The target was antibiotic biosynthesis monooxygenase from Hyphomicrobiales.

Target sequence: MAVTYLIKFNVLQDRRERFLALLEGVLDAMRSEPMFREAMLHQDPASDSRFMLYETWDNHDDVVNVQLHRPYRRAWHEALPALLAEDRDITIWQPLRADRAQPKA

Starting nanobody, numbered sequentially along the chain: EVQLVESGGGVVQPGGSLRLSCAASGFTFSKKFMYWYRQAAGIERELIAAISNNGYPYYVDSVKGRFTISRDNSENTMYLQMNSLRAEDTGLYYCATDKGNFDLLGKQYWGQGTLVTVSS

Computed backbone of the complex, before any changes:
Amino acid sequence: MAVTYLIKFNVLQDRRERFLALLEGVLDAMRSEPMFREAMLHQDPASDSRFMLYETWDNHDDVVNVQLHRPYRRAWHEALPALLAEDRDITIWQPLRADRAQPKA
Amino acid sequence: EVQLVESGGGVVQPGGSLRLSCAASGFTFSKKFMYWYRQAAGIERELIAAISNNGYPYYVDSVKGRFTISRDNSENTMYLQMNSLRAEDTGLYYCATDKGNFDLLGKQYWGQGTLVTVSS
């Protein structure tokens, strides 16, 4: 059953560039995962140190058993505690409907 | 300091039930994924169930349909309801959380464990 992870980050002000570089590396690598569906990274318009990411995967079990163990995530997970002002806020949702704008004919 | 205290273990017959509790302190419980691990004699601890901060569960195949993980964020407590217990469920049950939050490869915090014995 598909799941969406809604992740909020509060990044230390002097760590933004490192945070984004590591996160972009993970996002780039995970695009080719067979169970990956989509992700979108957002910045808080009121704070340049707060970010929201959602990502959708085919099932939670694959994330727990396979994705968290991928070598390309190791540098990210090792660095993450030193980049953040507080722990990540992560909640798990089930997608019900996804809509995209239709291309113009 | 992070503290995790398990309770509810005991001796039961096959087919029986137990409810384990984990009392947590020293961190913001409502923001953390929480885990149950099991350790049988002579093998390393294994993850058996997990629950997100908003209640989304994970179970390994060997306990699906028999065990139910839950949490009460207002009481800083996680639970494991164990039904249809089997001899292979015997072991020490540990409550855990991780420093990275949903980072099973990183530093983890553990309780002392509560013993569950399933025997006829």

All structures and changes in binding described here came from computation, not measurement.

## Step 1: Ser52 and Tyr58

The first step, p.Ser52Phe + p.Tyr58His, altered the binder's CDR2 loop. Ser52 had rested against target Ile92, while Tyr58 lay across target Asp61, Val64 and Asn65, hydrogen-bonding to the last.

The pair was predicted to impair binding severely, and the variant could not be placed reliably on the target. Phenylalanine may have crowded a small space, or histidine may have covered too little of the target's helix, but the two effects could not be separated.

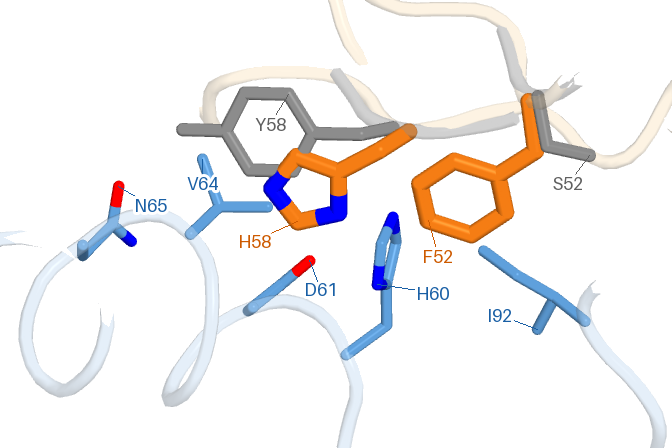
Binder p.Ser52Phe + p.Tyr58His overlaid on the starting pose, with old side chains gray, new ones orange, and target His60, Asp61, Val64, Asn65 and Ile92 blue. Here and below, any dashes link polar atoms that lie close in one sampled model; the text counts only contacts that most of the models share.

## Step 2: Leu105

In the binder's CDR3, p.Leu105Val shortened a hydrophobic side chain that touched target His69.

This was predicted to improve binding. Valine kept the contact with His69 and also met target His77, which suggests that its compact shape fitted better against these helical residues. The variant became the parent, the design on which further substitutions were made.

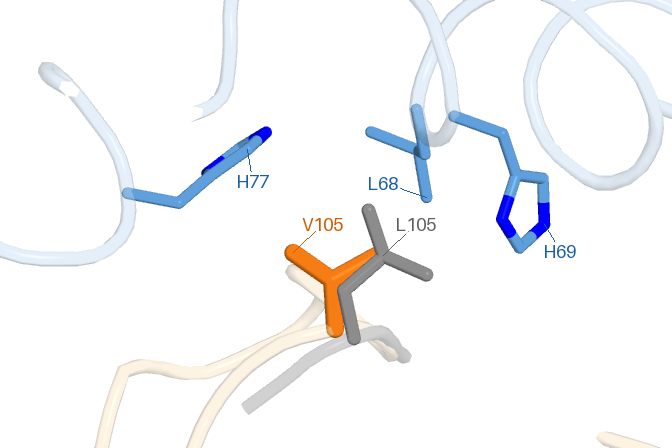
Binder p.Leu105Val beside target Leu68, His69 and His77.

## Step 3: Lys99

With p.Lys99Arg, one positive CDR3 residue replaced another. The lysine had leaned against target Pro81.

Predicted binding was essentially unchanged. Arginine touched the same proline, probably because either long side chain could offer its carbon stem to the ring. The parent kept its lysine.

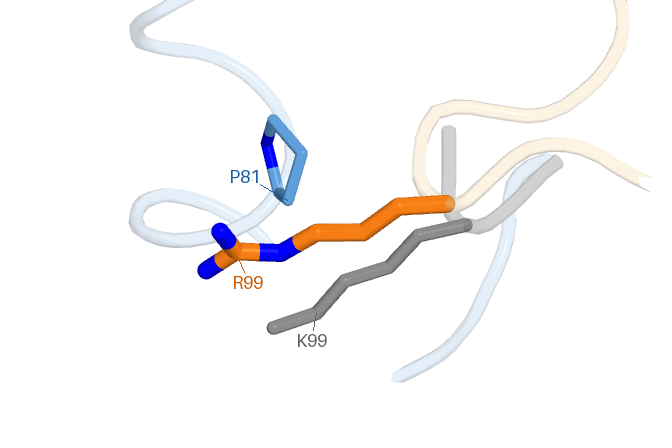
Binder p.Lys99Arg next to target Pro81.

## Step 4: Ser52

The substitution p.Ser52Asp put a negative charge where the binder's small, neutral serine met target Ile92.

It was predicted to diminish binding drastically, and no trustworthy complex emerged. A carboxylate is costly to strip of water, and isoleucine offers nothing to pair with it, so this spot may have tolerated neither the charge nor the added size.

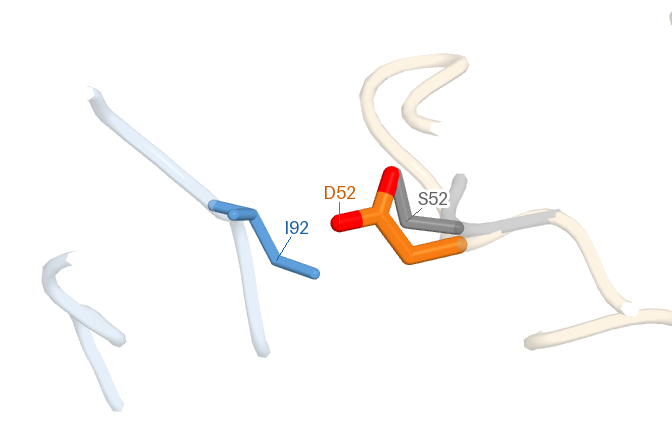
Binder p.Ser52Asp overlaid on the parent's pose, near target Ile92.

## Step 5: Tyr58 and Asp103

Next came p.Tyr58His + p.Asp103Leu. Binder Tyr58 had covered target Asp61, Val64 and Asn65, and Asp103 in CDR3 had touched target His77.

Together they were predicted to impair binding greatly, leaving the binder's position uncertain. His58 had now appeared in two poor variants, which cast suspicion on the loss of tyrosine, although each time a second substitution could have been responsible.

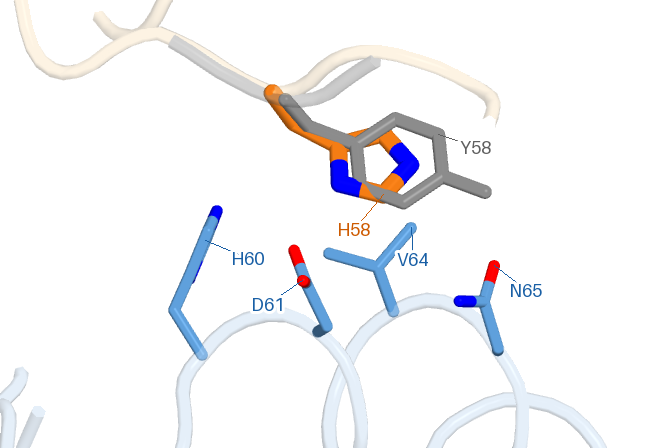
Binder p.Tyr58His with target His60, Asp61, Val64 and Asn65.

## Step 6: Asn54 and Asn101

Two binder asparagines shrank in p.Asn54Ser + p.Asn101Ser. Asn54 in CDR2 had touched target Thr91 and hydrogen-bonded to the backbone of target Ile92. Asn101 in CDR3 had bonded to target Arg88 through both its backbone and its side chain.

The step was predicted to diminish binding sharply, with no dependable bound arrangement. Serine can form hydrogen bonds too, but at one or both sites it may have been too short to reach the target's backbone.

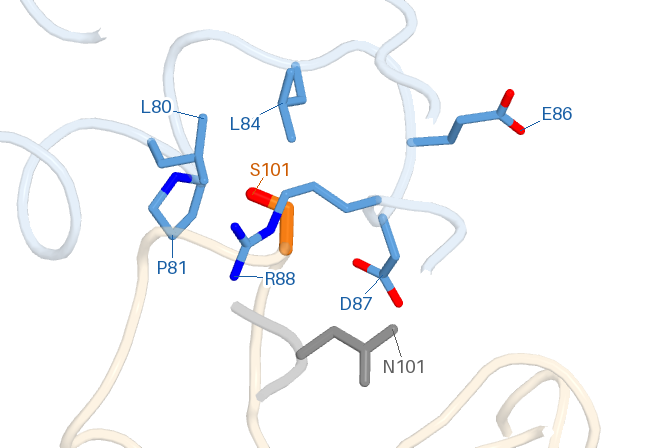
Binder p.Asn101Ser on the parent's pose, with nearby target residues including Asp87 and Arg88.

## Step 7: Phe33

In CDR1, p.Phe33His changed a binder ring that sat against Ile90 and Ile92 on a target strand.

This alone was predicted to impair binding severely. The model was too uncertain to reveal new contacts, but a smaller, polar ring was plausibly a poor partner for the purely hydrocarbon side chains of isoleucine.

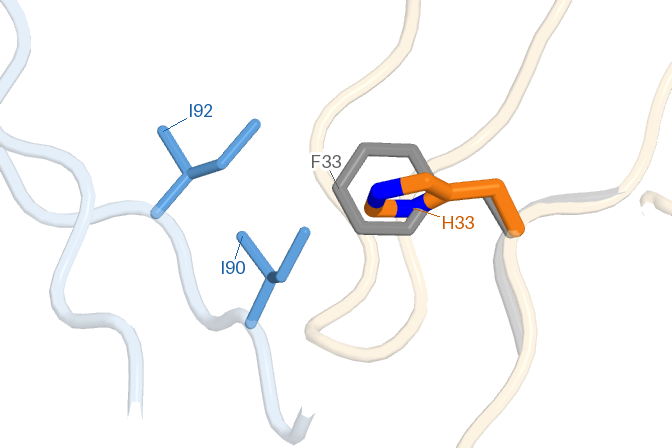
Binder p.Phe33His on the parent's pose, facing target Ile90 and Ile92.

## Step 8: Tyr58 and Lys99

The pair p.Tyr58Asp + p.Lys99Arg replaced the binder tyrosine spanning target Asp61, Val64 and Asn65, along with the lysine on target Pro81.

The combination was predicted to diminish binding greatly. Asp58 hydrogen-bonded to target His60, but it gave up the tyrosine's contacts and sat near the negative charge of target Asp61, whose salt bridge to binder Lys64 disappeared. Arg99 only grazed target Asp87. Since p.Lys99Arg alone had been neutral, lost packing and charge repulsion at position 58 were the likelier causes.

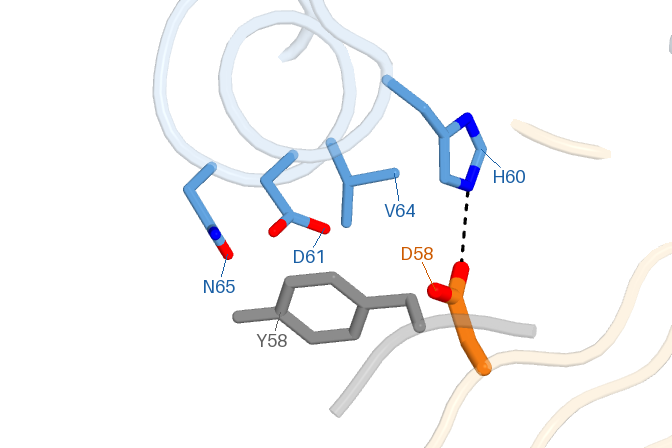
Binder p.Tyr58Asp among target His60, Asp61, Val64 and Asn65.

## Step 9: Lys99 and Asp103

Both substitutions in p.Lys99Arg + p.Asp103Thr lay in CDR3, where Lys99 had touched target Pro81 and Asp103 had touched target His77.

They were predicted to boost binding, and both joined Val105 in the parent. Each new residue kept its predecessor's partner. Nearby, the backbones of binder Gly100 and Phe102 gained hydrogen bonds to target Asp87 and Arg88, respectively, while binder Asn53 lost its bond to target Ile90 and binder Asn54 left target Thr91.

Given step 3, threonine probably made the difference, alone or in concert with arginine. A neutral, branched residue may have helped the loop settle against the target.

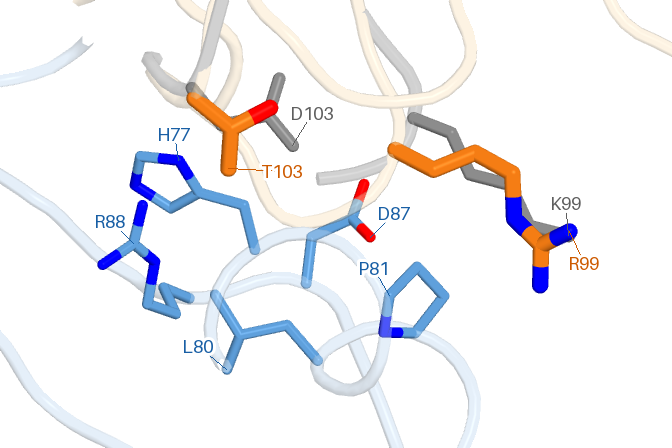
Binder p.Lys99Arg + p.Asp103Thr with target His77, Leu80, Pro81, Asp87 and Arg88.

## Step 10: Tyr58

The substitution p.Tyr58Pro removed the binder's aromatic ring from target Asp61, Val64 and Asn65.

Proline was predicted to impair binding. It merely brushed target His60, and the neighboring contacts shifted. Binder Tyr56 left target Val3, His60 and Ile92, binder Pro57 took over the latter two, and binder Tyr59 met target Asp61. This rearrangement apparently did not make up for what Tyr56 and Tyr58 had supplied.

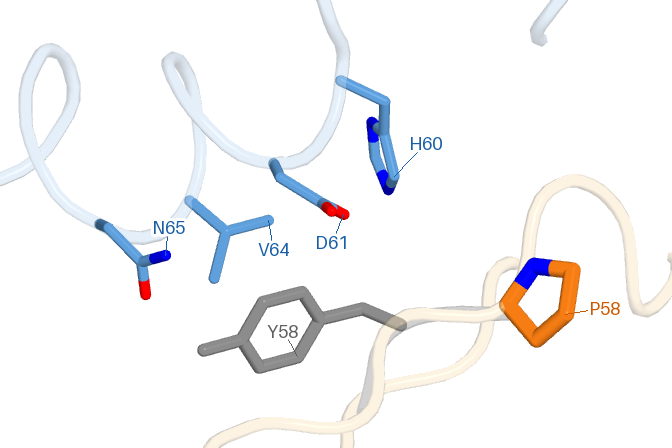
Binder p.Tyr58Pro beside target His60, Asp61, Val64 and Asn65.

## Step 11: Phe33

With p.Phe33Gly, the binder side chain covering target Ile90 and Ile92 was removed altogether.

The change was predicted to diminish binding drastically and gave no credible placement. Glycine presumably left the hydrophobic patch bare, and it may also have loosened CDR1.

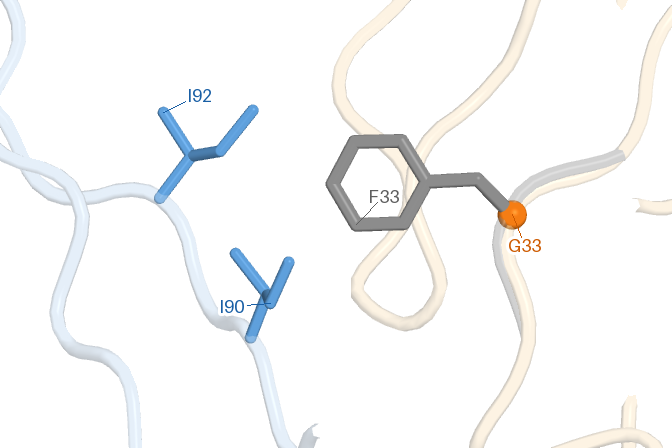
Binder p.Phe33Gly overlaid on the parent's pose, by target Ile90 and Ile92.

## Step 12: Phe33 and Asn101

In p.Phe33Leu + p.Asn101Asp, leucine replaced the binder ring on target Ile90 and Ile92, and aspartate replaced the asparagine bonded to target Arg88.

These substitutions were predicted to impair binding heavily, and the complex could not be modelled with confidence. Leucine is hydrophobic but lacks a flat face, while aspartate's side chain cannot donate a hydrogen bond to a backbone carbonyl. Either could have mattered.

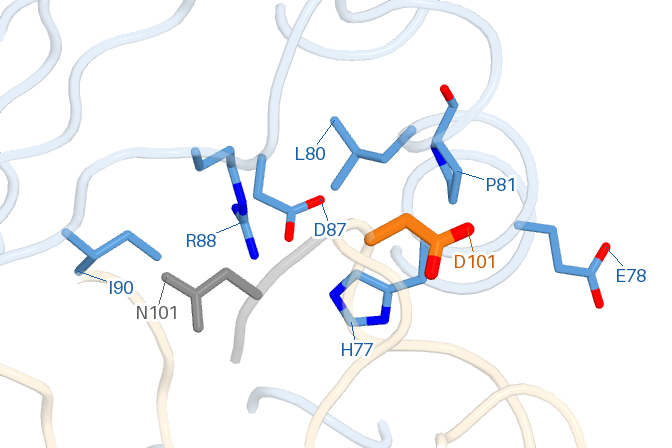
Binder p.Asn101Asp on the parent's pose, amid target residues including Asp87, Arg88 and Ile90.

## Step 13: Phe102 and Thr103

The middle of CDR3 changed with p.Phe102Ser + p.Thr103Glu. Phe102 had nestled among target Tyr5, His60, Val63, Val64, Leu68 and Ile90, its backbone bonded to target Arg88. Thr103 had touched target His77.

The pair was predicted to diminish binding steeply. Ser102 moved against target His77 and bonded to its backbone, and Glu103 formed a salt bridge with target Arg88, but binder Gly100 lost its bonds to target Asp87 and Arg88. The new polar contacts probably could not repay the removal of a large ring from a mostly hydrophobic pocket, though neither substitution was tried alone.

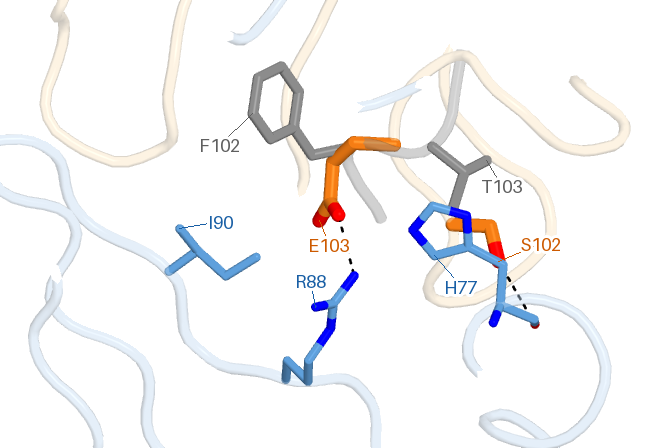
Binder p.Phe102Ser + p.Thr103Glu near target His77, Arg88 and Ile90, with the parent overlaid on the new pose.

## Step 14: Ser52 and Tyr56

Back in CDR2, p.Ser52Gln + p.Tyr56Glu changed two residues that shared target Ile92. Tyr56 had also reached target Met1, Val3 and His60.

This step was predicted to impair binding severely, with no reliable structure to inspect. Like phenylalanine and aspartate, glutamine may have been too large for position 52. Glutamate also put a charge where a ring had faced a largely nonpolar surface, another possible cost.

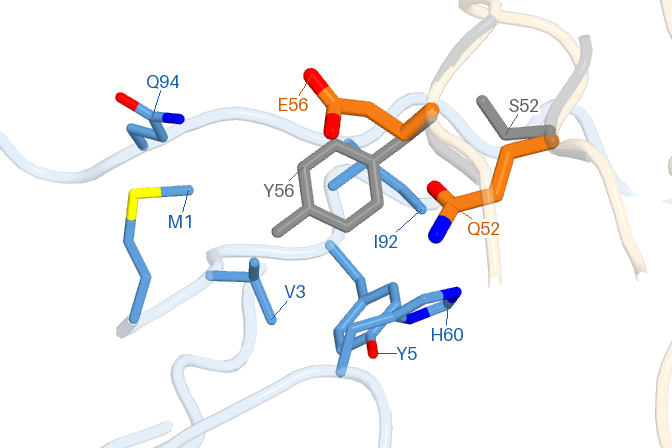
Binder p.Ser52Gln + p.Tyr56Glu on the parent's pose, with target residues including Met1, Val3, His60 and Ile92.

## Step 15: Arg99 and Gly100

In effect, p.Arg99Thr + p.Gly100Arg moved an arginine one place along CDR3. Arg99 had rested on target Pro81, and the Gly100 backbone had bonded to target Asp87 and Arg88.

The move was predicted to diminish binding greatly. Arg100 took over the proline contact without keeping glycine's hydrogen bonds, and Thr99 hardly reached target Asp87. Binder Asn101 also lost its bond to the backbone of target Arg88. One possible explanation was that so long a side chain at position 100 displaced the loop, though Thr99 may have contributed.

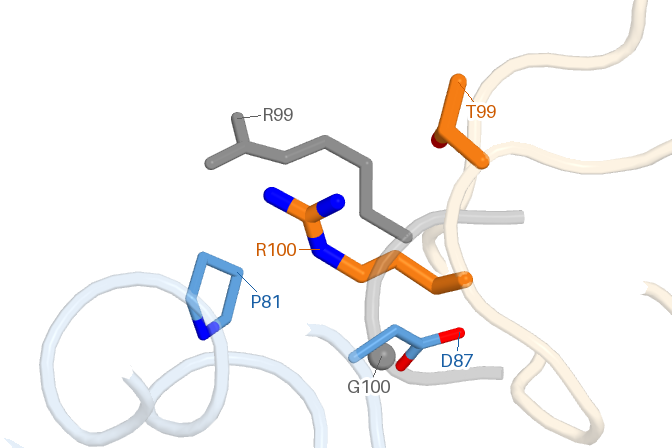
Binder p.Arg99Thr + p.Gly100Arg with target Pro81 and Asp87.

## Step 16: Lys32

The CDR1 substitution p.Lys32Tyr replaced a lysine that formed a salt bridge with target Asp87.

Tyrosine was predicted to impair binding sharply, even though it lay against Asp87 and hydrogen-bonded to it. Binder Arg99 left target Pro81 to pair with that aspartate, binder Gly100 lost its bond to it, and binder Phe102 lost touch with target Tyr5. Removing the charge from CDR1 seemed to have disturbed CDR3 as well.

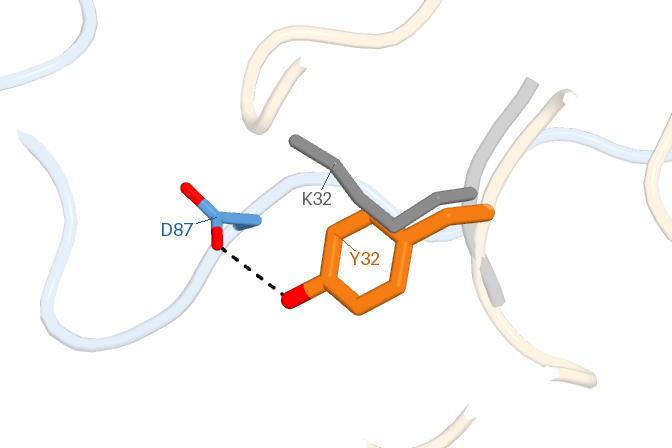
Binder p.Lys32Tyr next to target Asp87.

## Step 17: Tyr56 and Phe102

Two binder aromatics changed in p.Tyr56Lys + p.Phe102Tyr. Tyr56 had covered target Met1, Val3, His60 and Ile92, while Phe102 occupied the pocket around target Tyr5, Val63, Val64 and Leu68.

Together the substitutions were predicted to diminish binding drastically, and no convincing complex was found. Lysine may have been a poor stand-in for a broad ring, or the added hydroxyl at position 102 may have lacked room or a partner.

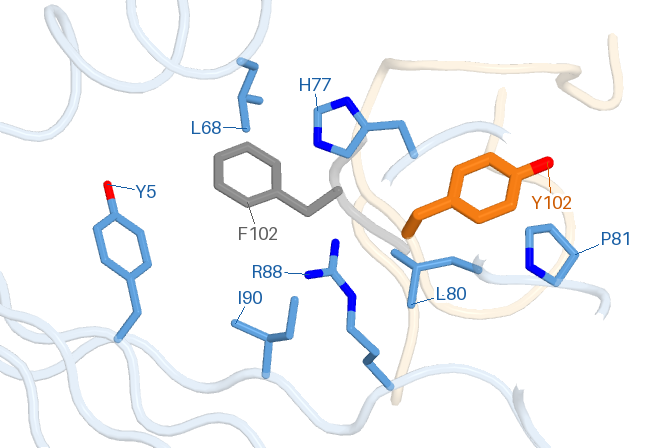
Binder p.Phe102Tyr on the parent's pose, near target residues including Tyr5, Leu68 and Ile90.

## Step 18: Gly100

With p.Gly100Ser, a small side chain was added to the CDR3 glycine whose backbone bonded to target Asp87 and Arg88.

Serine was predicted to improve binding and was kept. It touched target Leu80 in place of those bonds, and the backbone of binder Asn101 picked up target Asp87. Binder Asn54 regained target Thr91, while binder Phe102 lost its backbone bond to target Arg88. Serine was perhaps small enough to add packing while leaving Asn101 anchored, which the Arg100 variant had not fully done.

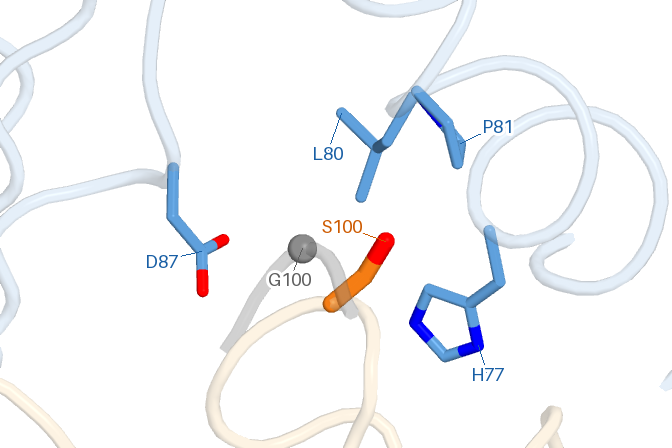
Binder p.Gly100Ser beside target His77, Leu80, Pro81 and Asp87.

## The resulting design

The best design carried p.Lys99Arg + p.Gly100Ser + p.Asp103Thr + p.Leu105Val, all in CDR3. Together these were predicted to improve binding greatly over the starting nanobody, and the interface was modelled with confidence.

Final sequence: EVQLVESGGGVVQPGGSLRLSCAASGFTFSKKFMYWYRQAAGIERELIAAISNNGYPYYVDSVKGRFTISRDNSENTMYLQMNSLRAEDTGLYYCATDRSNFTLVGKQYWGQGTLVTVSS

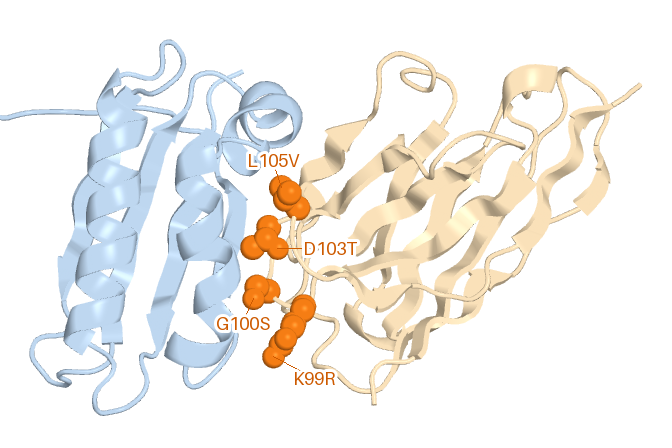
The whole final complex, with the target pale blue, the binder pale orange and side chains that differ from the start as orange spheres.

## What this target wants from a binder

The predictions favored an aromatic core on the binder: Phe33 and Tyr56 over the target's strand surface around Ile92, Tyr58 along the target helix at Asp61, Val64 and Asn65, and Phe102 in the pocket by target Tyr5, Val63 and Leu68. Single substitutions supported this for Phe33 and Tyr58, whereas Tyr56 and Phe102 were only changed in pairs. Beside these rings, position 52 did best as a small, neutral serine.

Around the core, the models favored binder Lys32 and framework Lys64 opposite target Asp87 and Asp61, respectively, with binder Asn54 and Asn101 bonding to the target's backbone. The room for predicted improvement lay in CDR3, where compact, uncharged Ser100, Thr103 and Val105 met target Leu80, His77 and His69. Either lysine or arginine appeared to suit position 99.

The predictions argued against shrinking the core rings or making them more polar, enlarging Ser52, placing an acid near target Asp61, and giving up the salt bridge from Lys32. A new hydrogen bond or salt bridge was not enough when established packing was lost along the way.